Our target is a DUF4873 domain-containing protein from Streptomonospora, and the sequence used here may be just one domain of it. The site is a surface of β-strands with neighbouring loops.

Here is the target: MSGMGDDEEEYHGPADLDFGESTAAVEAHVAGHFDPLMGAYRWVGRVAASPRVAEAVAAGRTSVLLRTPGGHEGRGTLSGPDVWGGYRVEGTGAPPFAVPEVDPARD

And here is our starting minibinder, 79 residues long: SKEELKKEFKEAGEELEFYLYRFEKLIEFAYALLKALAKGYGEKLKESLETFMKRIEEVIEKIKEKIKEAIEIIKKLLN

A model of the two together, with the target as the first chain:
């Protein structure tokens, strides 16, 4: 096993999508990686169709906080919908899932 | 049942939407890394590129798997 190949994380399951004044329960599938060109973590994914999400996006609300079990959250931007009524989501920085530390020898 | 097959088709389609998006972003990033390496930015980027090539291969296999699943479901729905 290469020691560096397990730095990326993925989550598929229930989540909350927070638009500020409202929240929608969704099924989310997200994954990410550290981007050494930006020096930041990047993550992408999809949330399944939800009437509340469709309504929020129609009202122009695409900046969201995606929360998953375990207390992880990531700020992202929605786009879509796709043919199934779901929405793409992407973000930079802290992802909505657990990731290992990149430099554990550093304090 | 036919209703269960329709649900499985939708799920395969939704997974395919995710893996296609992931693939698109991984390819864009791998190309950005390759350009940086070509400009002489650092041996540290070689490991990153190798890691992302492995991720791309994994995502390609998932895409192929989901397409095959969708085809089989369509065959069952048409029979």
């Amino acid at each position: 096993m290469s020691g560096m190949g397990d730095d990326e994380e993925e989550y598929h399951g229930p989540a909350d999508l927070d638009f500020g004044e409202s929240t929608a329960a969704v099924e989310a599938h997200v994954a990410g990686h550290f981007d050494p060109l930006m020096g930041a973590y990047r993550w992408v994914g999809r949330v399944a169709a939800s009437p509340r999400v469709a309504e929020a996006v129609a009202a122009g609300r695409t900046s969201v906080l995606l929360r998953t079990p375990g207390g992880h959250e990531g700020r992202g931007t929605l786009s879509g919908p796709d043919v199934w009524g779901g929405y793409r989501v992407e973000g930079t920085g802290a992802p909505p899932f657990a990731v290992p530390e990149v430099d554990p020898a550093r304090d | 049942s036919k209703e269960e097959l329709k649900k499985e088709f939708k799920e395969a389609g939704e997974e395919l939407e995710f893996y296609l998006y992931r693939f698109e972003k991984l390819i864009e990033f791998a190309y950005a890394l390759l350009k940086a390496l070509a400009k002489g930015y650092g041996e540290k980027l070689k490991e990153s590129l190798e890691t992302f090539m492995k991720r791309i291969e994994e995502v390609i296999e998932k895409i192929k798997e989901k397409i095959k699943e969708a085809i089989e479901i369509i065959k069952k729905l048409l029979n």

The target's strands present His29, Val44, Gly45, Arg46, Arg88 and Glu90, while its loops supply Pro36, Leu37 and Trp84. The binder meets them mostly with helix 1, helped by helix 2. Every structure and binding effect we discuss is computed rather than measured.

A script chooses the edits, always in the binder, and applies them to the best design so far, which we call the parent sequence.

## Mutant 1

We begin with p.Arg22Trp, p.Glu24Lys and p.Phe29Tyr in helix 1, and p.Lys44Phe in helix 2. Arg22 hydrogen-bonds to target Gly32 and His33, Glu24 pairs with target Arg88, and Phe29 rests on target His33 and Asp35 through Leu37. Lys44 has no lasting contact.

The mutant scores above the start and becomes the parent sequence. Trp22 covers target Ala31, Gly32 and Val44, Tyr29 hydrogen-bonds to target Arg42, and neither Lys24 nor Phe44 holds a contact. Added nonpolar packing may outweigh the lost salt bridge, though no single edit can take the credit.

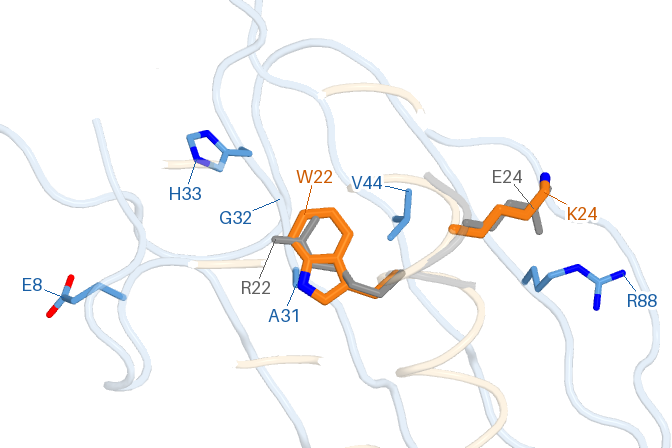
Here are p.Arg22Trp and p.Glu24Lys, with old side chains gray, new ones orange, and target residues, including Ala31, Val44 and Arg88, blue. Each close-up shows one of several predicted models, with close polar atoms joined by dashes; the text counts only contacts that most of the models share.

## Mutant 2

Next come p.Lys10Tyr, p.Glu14Met, p.Glu15His and p.Ser48Ala. Lys10 and Glu14 lean on target Trp84, Glu14 also pairs with target Arg46, Glu15 hydrogen-bonds to target His12, and Ser48 grazes target Pro36.

Predicted affinity decreases sharply. Tyr10 and Met14 preserve their packing, but the salt bridge and hydrogen bond disappear, suggesting that these polar links matter.

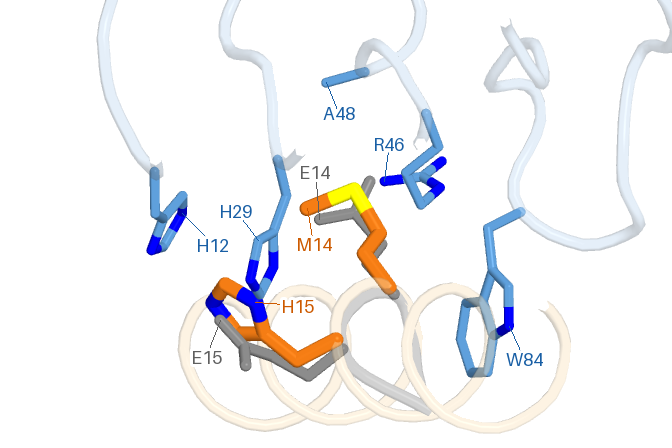
We see p.Glu14Met and p.Glu15His with target His12, His29, Arg46 and Trp84.

## Mutant 3

Consider p.Glu17Tyr, p.Phe18Val, p.Ala36Ile and p.Leu45Phe. Glu17 meets target Asp82 and Trp84, while Phe18 lies across target His29, Val30, Gly45 and Arg46. Ala36 brushes the target's Pro36–Leu37 loop, where Leu45 rests.

This scores far below the parent sequence, and no reliable binding arrangement emerges. Valine may be too small to replace the ring, but we have no contacts to check.

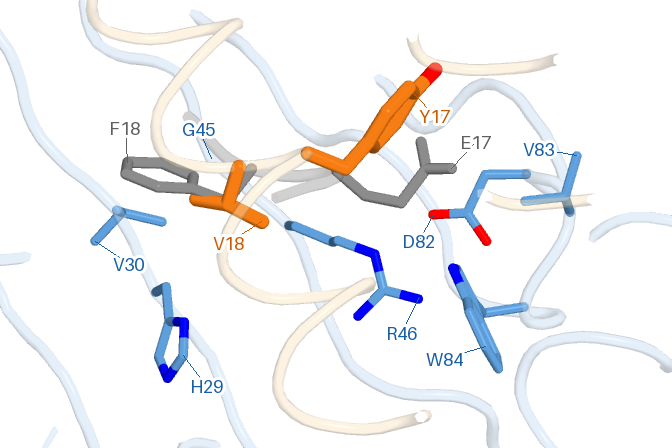
Target His29, Gly45, Asp82 and Trp84 accompany p.Phe18Val and p.Glu17Tyr.

## Mutant 4

Now p.Leu26Glu joins three helix 2 edits: p.Ser48Glu, p.Glu57Arg and p.Glu58Lys. Ser48 skims target Pro36, and the others have no regular partner.

Predicted affinity increases, so all four edits enter the parent sequence. Lys58 forms a salt bridge with target Glu10, which loses its hydrogen bond to binder Tyr19. Glu48 settles against target Pro36, Glu26 just reaches target His33, and Arg57 stays free. A better-engaged helix 2 plausibly explains the gain.

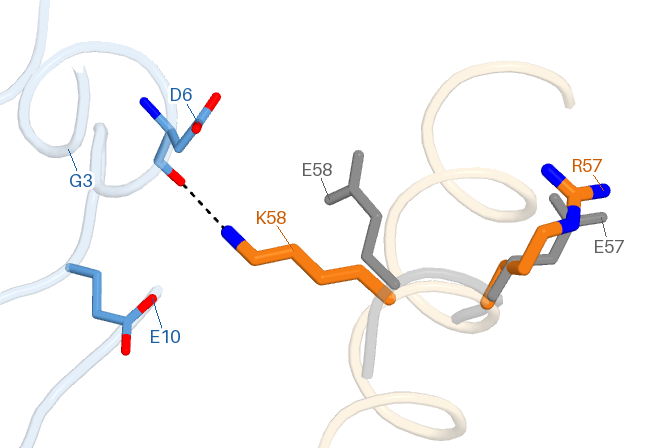
Here p.Glu58Lys and p.Glu57Arg appear with target Gly3, Asp6 and Glu10.

## Mutant 5

Take p.Tyr19Ile, p.Tyr21Trp, p.Ala36Ser and p.Phe44Val. Tyr19 touches target His29, Tyr21 lies on target Val44 and Arg88, Ala36 grazes target Leu37, and Phe44 has no lasting partner.

Together they are predicted to weaken binding greatly. Trp21 gains hydrogen bonds to the backbone of target Gly45 and Val89, but Ile19 loses contact, and binder Glu15 and Lys58 lose their bonds to target His29 and Glu10. The losses apparently outweigh the gains.

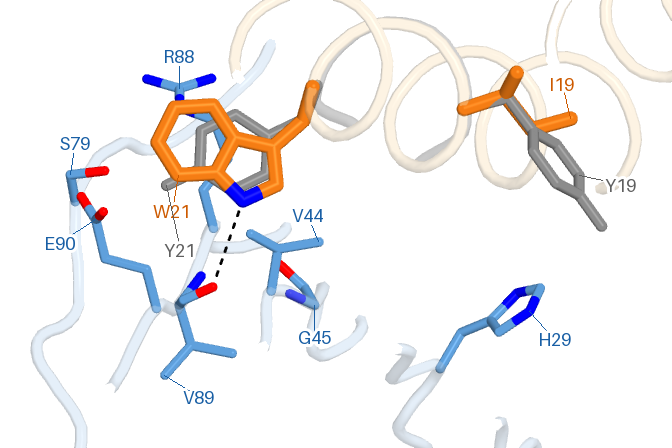
We see p.Tyr21Trp and p.Tyr19Ile with target His29, Gly45, Arg88 and Val89.

## Mutant 6

Here we have p.Phe9Ala, p.Lys10Phe, p.Tyr21Gln and p.Lys58Ala. Phe9 and Lys10 contact target Trp84, Tyr21 spans target Val44 and Arg88, and Lys58 pairs with target Glu10.

The mutant scores below the parent sequence. The binder shifts: Phe10 holds target Trp84 but Ala9 hardly reaches it, Gln21 keeps only target Arg88, and Ala58 meets target Met4. Reduced packing and the missing salt bridge are likely costs.

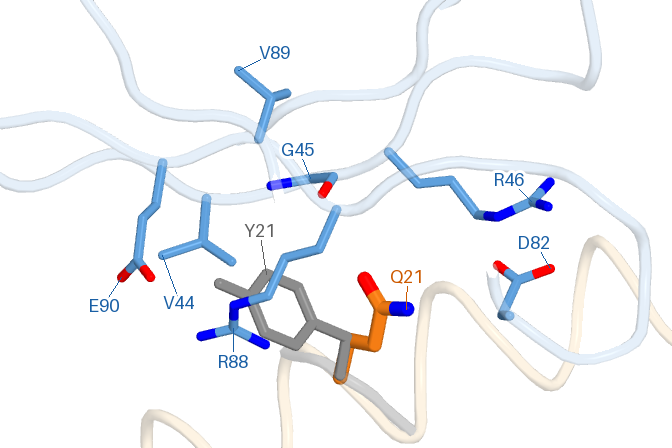
Target Val44, Arg46 and Arg88 are drawn around p.Tyr21Gln.

## Mutant 7

This mutant combines p.Phe18Pro, p.Phe44Tyr, p.Arg55His and p.Lys58Arg. Phe18 sits on the target's strands, Phe44 is unengaged, and Arg55 and Lys58 bond to target His33 and Glu10, respectively.

Predicted affinity decreases steeply, and the binder cannot be placed with confidence. Proline removes the aromatic ring and probably disturbs helix 1 as well.

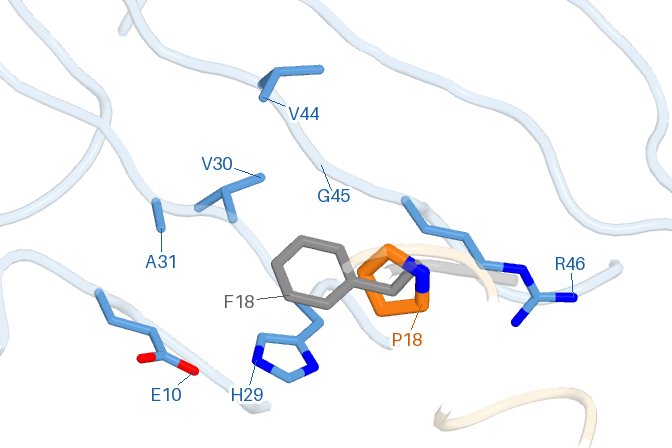
Here is p.Phe18Pro with target His29, Val30, Gly45 and Arg46.

## Mutant 8

We turn to p.Glu15Gln, p.Leu45Phe, p.Glu48Trp and p.Arg55Gln. Glu15 hydrogen-bonds to target His12 and His29, and Arg55 to target His33. Leu45 and Glu48 rest on target Leu37 and Pro36.

The set is predicted to weaken binding substantially. Both glutamines touch histidines without those hydrogen bonds, and neither new aromatic settles on the loop. Added bulk seems a poor substitute for fit.

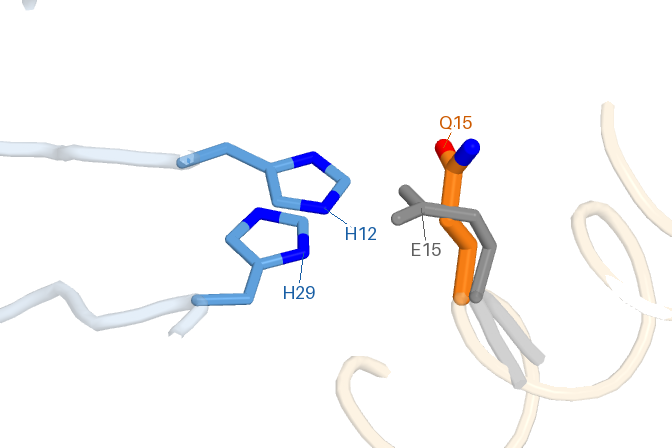
Target His12 and His29 appear beside p.Glu15Gln.

## Mutant 9

Now take p.Glu15Asn, p.Tyr19His, p.Tyr21Asp and p.Glu26Leu. Glu15 and Tyr19 share target His29, Tyr21 covers target Val44 and Arg88, and Glu26 brushes target His33.

This scores far below the parent sequence, with no dependable model of the complex. Shortening three contacting side chains may remove too much of helix 1's binding face.

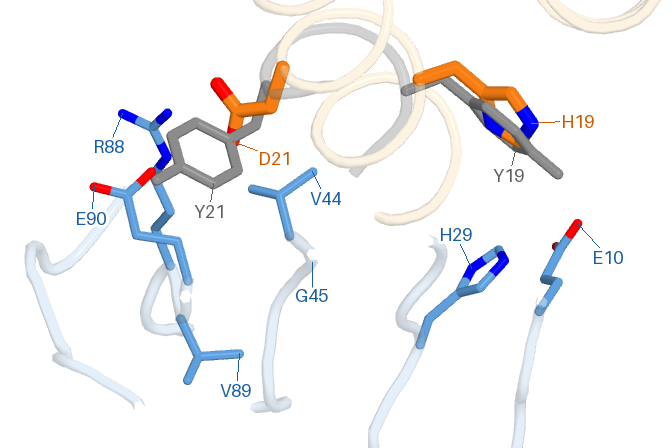
We see p.Tyr21Asp and p.Tyr19His with target His29, Val44 and Arg88.

## Mutant 10

The edits are p.Glu17Asp, p.Phe18Ser, p.Lys25Ile and p.Glu26Asp. Glu17 touches target Asp82 and Trp84, Phe18 covers the strands, Lys25 pairs with target Glu90, and Glu26 skims target His33.

Predicted affinity decreases greatly, and the binder's placement is uncertain. From chemistry alone, we might suspect the loss of both an aromatic ring and a paired charge.

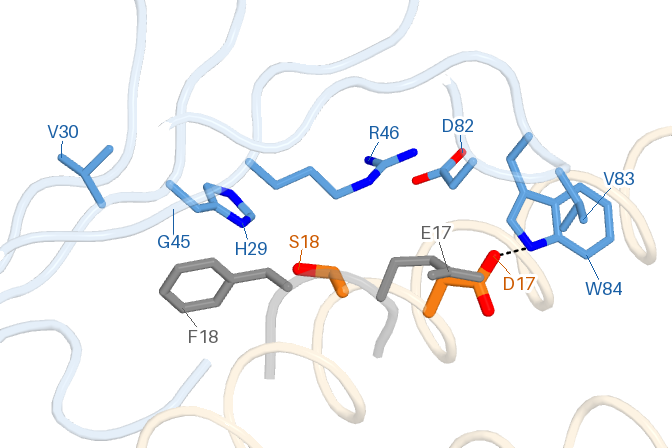
Target His29, Arg46, Asp82 and Trp84 accompany p.Glu17Asp and p.Phe18Ser.

## Mutant 11

Consider p.Phe9Thr, p.Phe18Glu, p.Ala32Val and p.Leu45Phe. Phe9 meets target Trp84, and Phe18 the strands. Leu45 contacts target Leu37, which Ala32 only grazes.

The combination scores far below the parent sequence. Glu18 hydrogen-bonds to target His29 but leaves target Val30 and Gly45. Val32 gains loop packing, while Thr9 and Phe45 make only glancing contact. A new polar bond probably cannot repay the lost nonpolar surface.

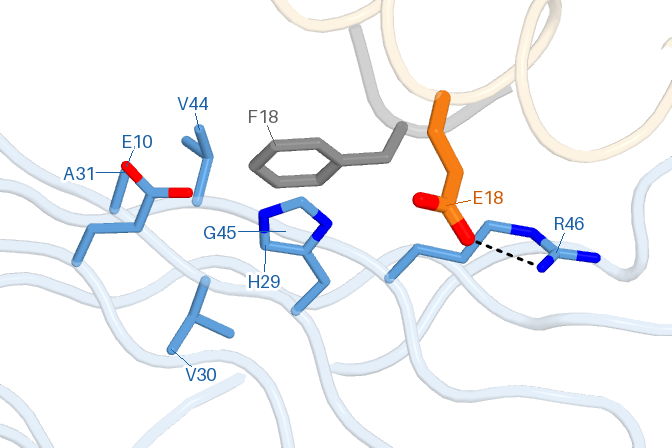
Here is p.Phe18Glu with target His29, Val30, Gly45 and Arg46.

## Mutant 12

Next are p.Glu14Asn, p.Phe18Tyr, p.Tyr19Leu and p.Leu45Phe. Glu14 pairs with target Arg46, Phe18 and Tyr19 share target His29, and Leu45 touches target Leu37.

They are predicted to weaken binding markedly. Tyr18 keeps much of the packing and Phe45 retains its loop contact, but Leu19 leaves the histidine. Asn14 trades a salt bridge for a hydrogen bond, and binder Lys58 loses its bridge too. Those losses could explain the result, so we cannot single out the tyrosine.

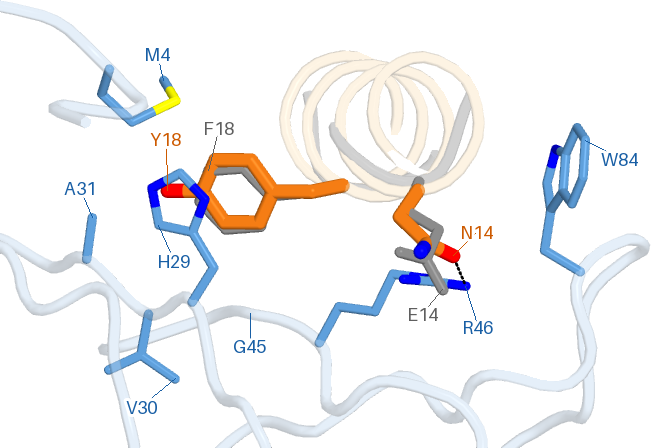
We see p.Phe18Tyr and p.Glu14Asn with target Met4, His29, Arg46 and Trp84.

## Mutant 13

Here we have p.Gly13Leu, p.Glu14Tyr, p.Glu17Lys and p.Lys25Tyr. Gly13's backbone hydrogen-bonds to target Trp84, which both glutamates touch. Glu14 and Lys25 pair with target Arg46 and Glu90.

Predicted affinity decreases sharply. Both salt bridges vanish, although Tyr25 hydrogen-bonds to target His33. Leu13 now contacts target Trp84 while binder positions 9, 10, 14 and 17 release it, suggesting that leucine fills space the ring needs.

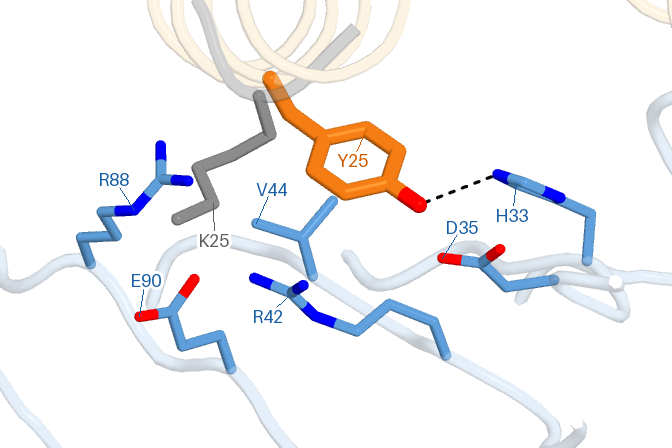
Target His33, Arg42, Val44 and Glu90 are drawn around p.Lys25Tyr.

## Mutant 14

This mutant carries p.Lys10Ser, p.Tyr19Asp, p.Tyr21Trp and p.Lys58Leu. Lys10 meets target Trp84, Tyr19 target His29, Tyr21 target Val44 and Arg88, and Lys58 target Glu10.

It scores far below the parent sequence. Trp21 again bonds to the backbone of target Gly45, but the other three positions largely let go. One richer contact seems unable to offset several poorer ones.

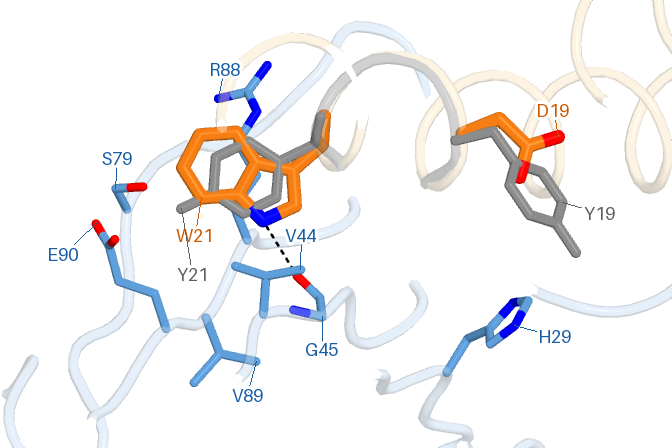
Here p.Tyr21Trp and p.Tyr19Asp appear with target His29, Val44, Gly45 and Arg88.

## Mutant 15

Take p.Lys25Arg, p.Ala36Val, p.Phe44Ser and p.Arg55Leu. Lys25 pairs with target Glu90, Ala36 brushes target Leu37, Phe44 lacks a regular partner, and Arg55 hydrogen-bonds to target His33.

These edits are predicted to weaken binding greatly. Arg25 keeps the salt bridge, Leu55 packs without the hydrogen bond, and binder Leu45 leaves target Leu37. Such modest contact changes do not fully explain the drop.

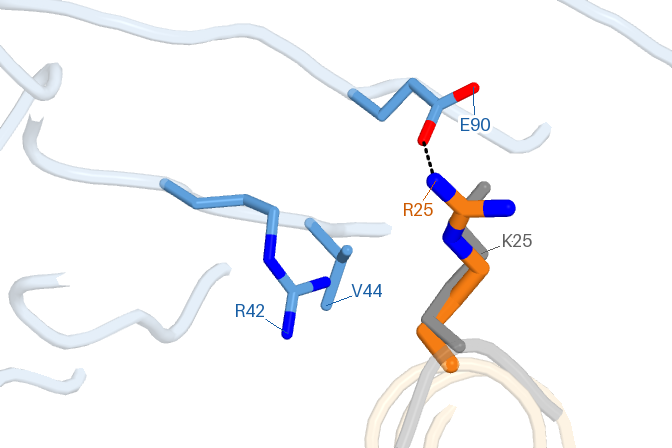
We see p.Lys25Arg with target Arg42, Val44 and Glu90.

## Mutant 16

Now come p.Phe18Arg, p.Tyr29Phe, p.Glu48Ser and p.Arg55Lys. Phe18 lies on the strands, and Tyr29 on target His33, Asp35 and Leu37. Glu48 touches target Pro36, and Arg55 bonds to target His33.

Predicted affinity decreases steeply, leaving no trustworthy bound arrangement. Arginine at position 18 might be repelled by target Arg46, though we cannot confirm that.

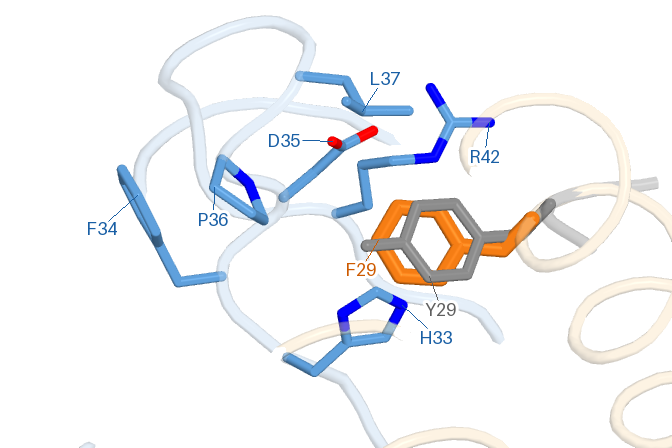
With the mutant laid onto the parent sequence's pose, p.Tyr29Phe appears beside target His33, Asp35 and Leu37.

## Mutant 17

Consider p.Phe9His, p.Glu14Leu, p.Phe18Ile and p.Phe44Tyr. Phe9 and Glu14 touch target Trp84, Glu14 and Phe18 engage target Arg46, and Phe44 has no lasting contact.

The mutant scores far below the parent sequence and finds no convincing position on the target. Leucine cannot form the salt bridge, and branched isoleucine may imitate a flat ring poorly.

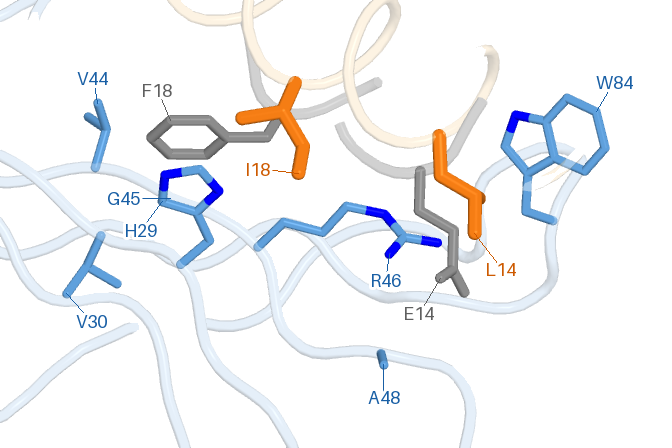
Target His29, Gly45, Arg46 and Trp84 accompany p.Phe18Ile and p.Glu14Leu.

## Mutant 18

The edits are p.Lys10Arg, p.Glu14Lys, p.Glu15His and p.Glu17Asp. Lys10, Glu14 and Glu17 surround target Trp84, Glu14 pairs with target Arg46, and Glu15 bonds to target His12 and His29.

Predicted affinity decreases. Arg10 and Lys14 keep their packing, but the salt bridge and both histidine hydrogen bonds go. Asp17 gains a bridge to target Arg88, perhaps partly offsetting the reversed charge at position 14.

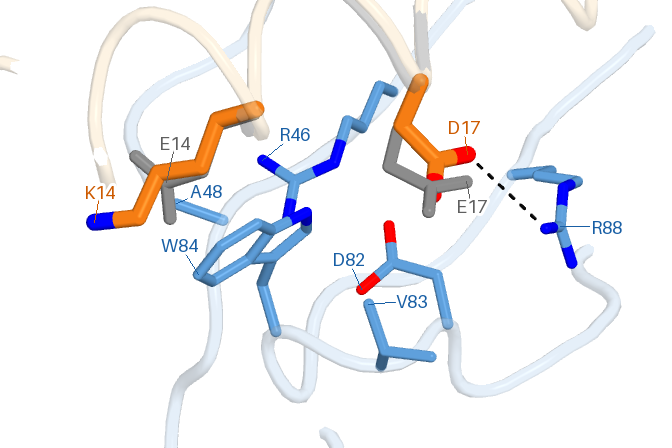
We see p.Glu17Asp and p.Glu14Lys with target Arg46, Asp82, Trp84 and Arg88.

## What the predictions favor

The best design is mutant 4, which also carries the edits of mutant 1: SKEELKKEFKEAGEELEFYLYWFKKEIEYAYALLKALAKGYGEFLKEELETFMKRIRKVIEKIKEKIKEAIEIIKKLLN

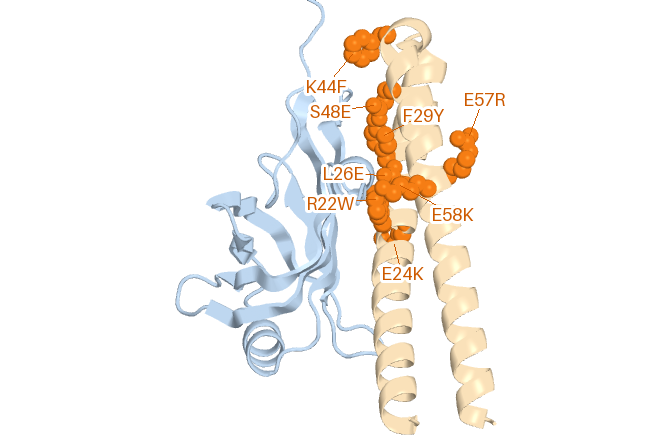
The whole complex shows the target in pale blue and the binder in pale orange, with side chains that differ from the start as orange spheres.

Because edits always come in groups, our lessons about single positions are inferences. The predictions favor an aromatic face on helix 1: Phe18, Tyr19, Tyr21 and Trp22 over the target's strands, and Tyr29 reaching its Leu37 loop. Every mutant that replaces Phe18 scores far below its parent sequence. They also favor a tiny Gly13, leaving room for target Trp84 among binder Phe9, Lys10, Glu14 and Glu17.

Around that face, they favor matched polar partners: acidic Glu14 for target Arg46, Glu15 for target His12 and His29, and basic Lys25 for target Glu90. Helix 2 adds Arg55 for target His33 and Lys58 for target Glu10, with Leu45 and Glu48 against the loop.

So the changes to avoid are shrinking or charging the central aromatics, crowding the target's Trp84 or its Pro36–Leu37 loop, and trading these polar partnerships for bulk.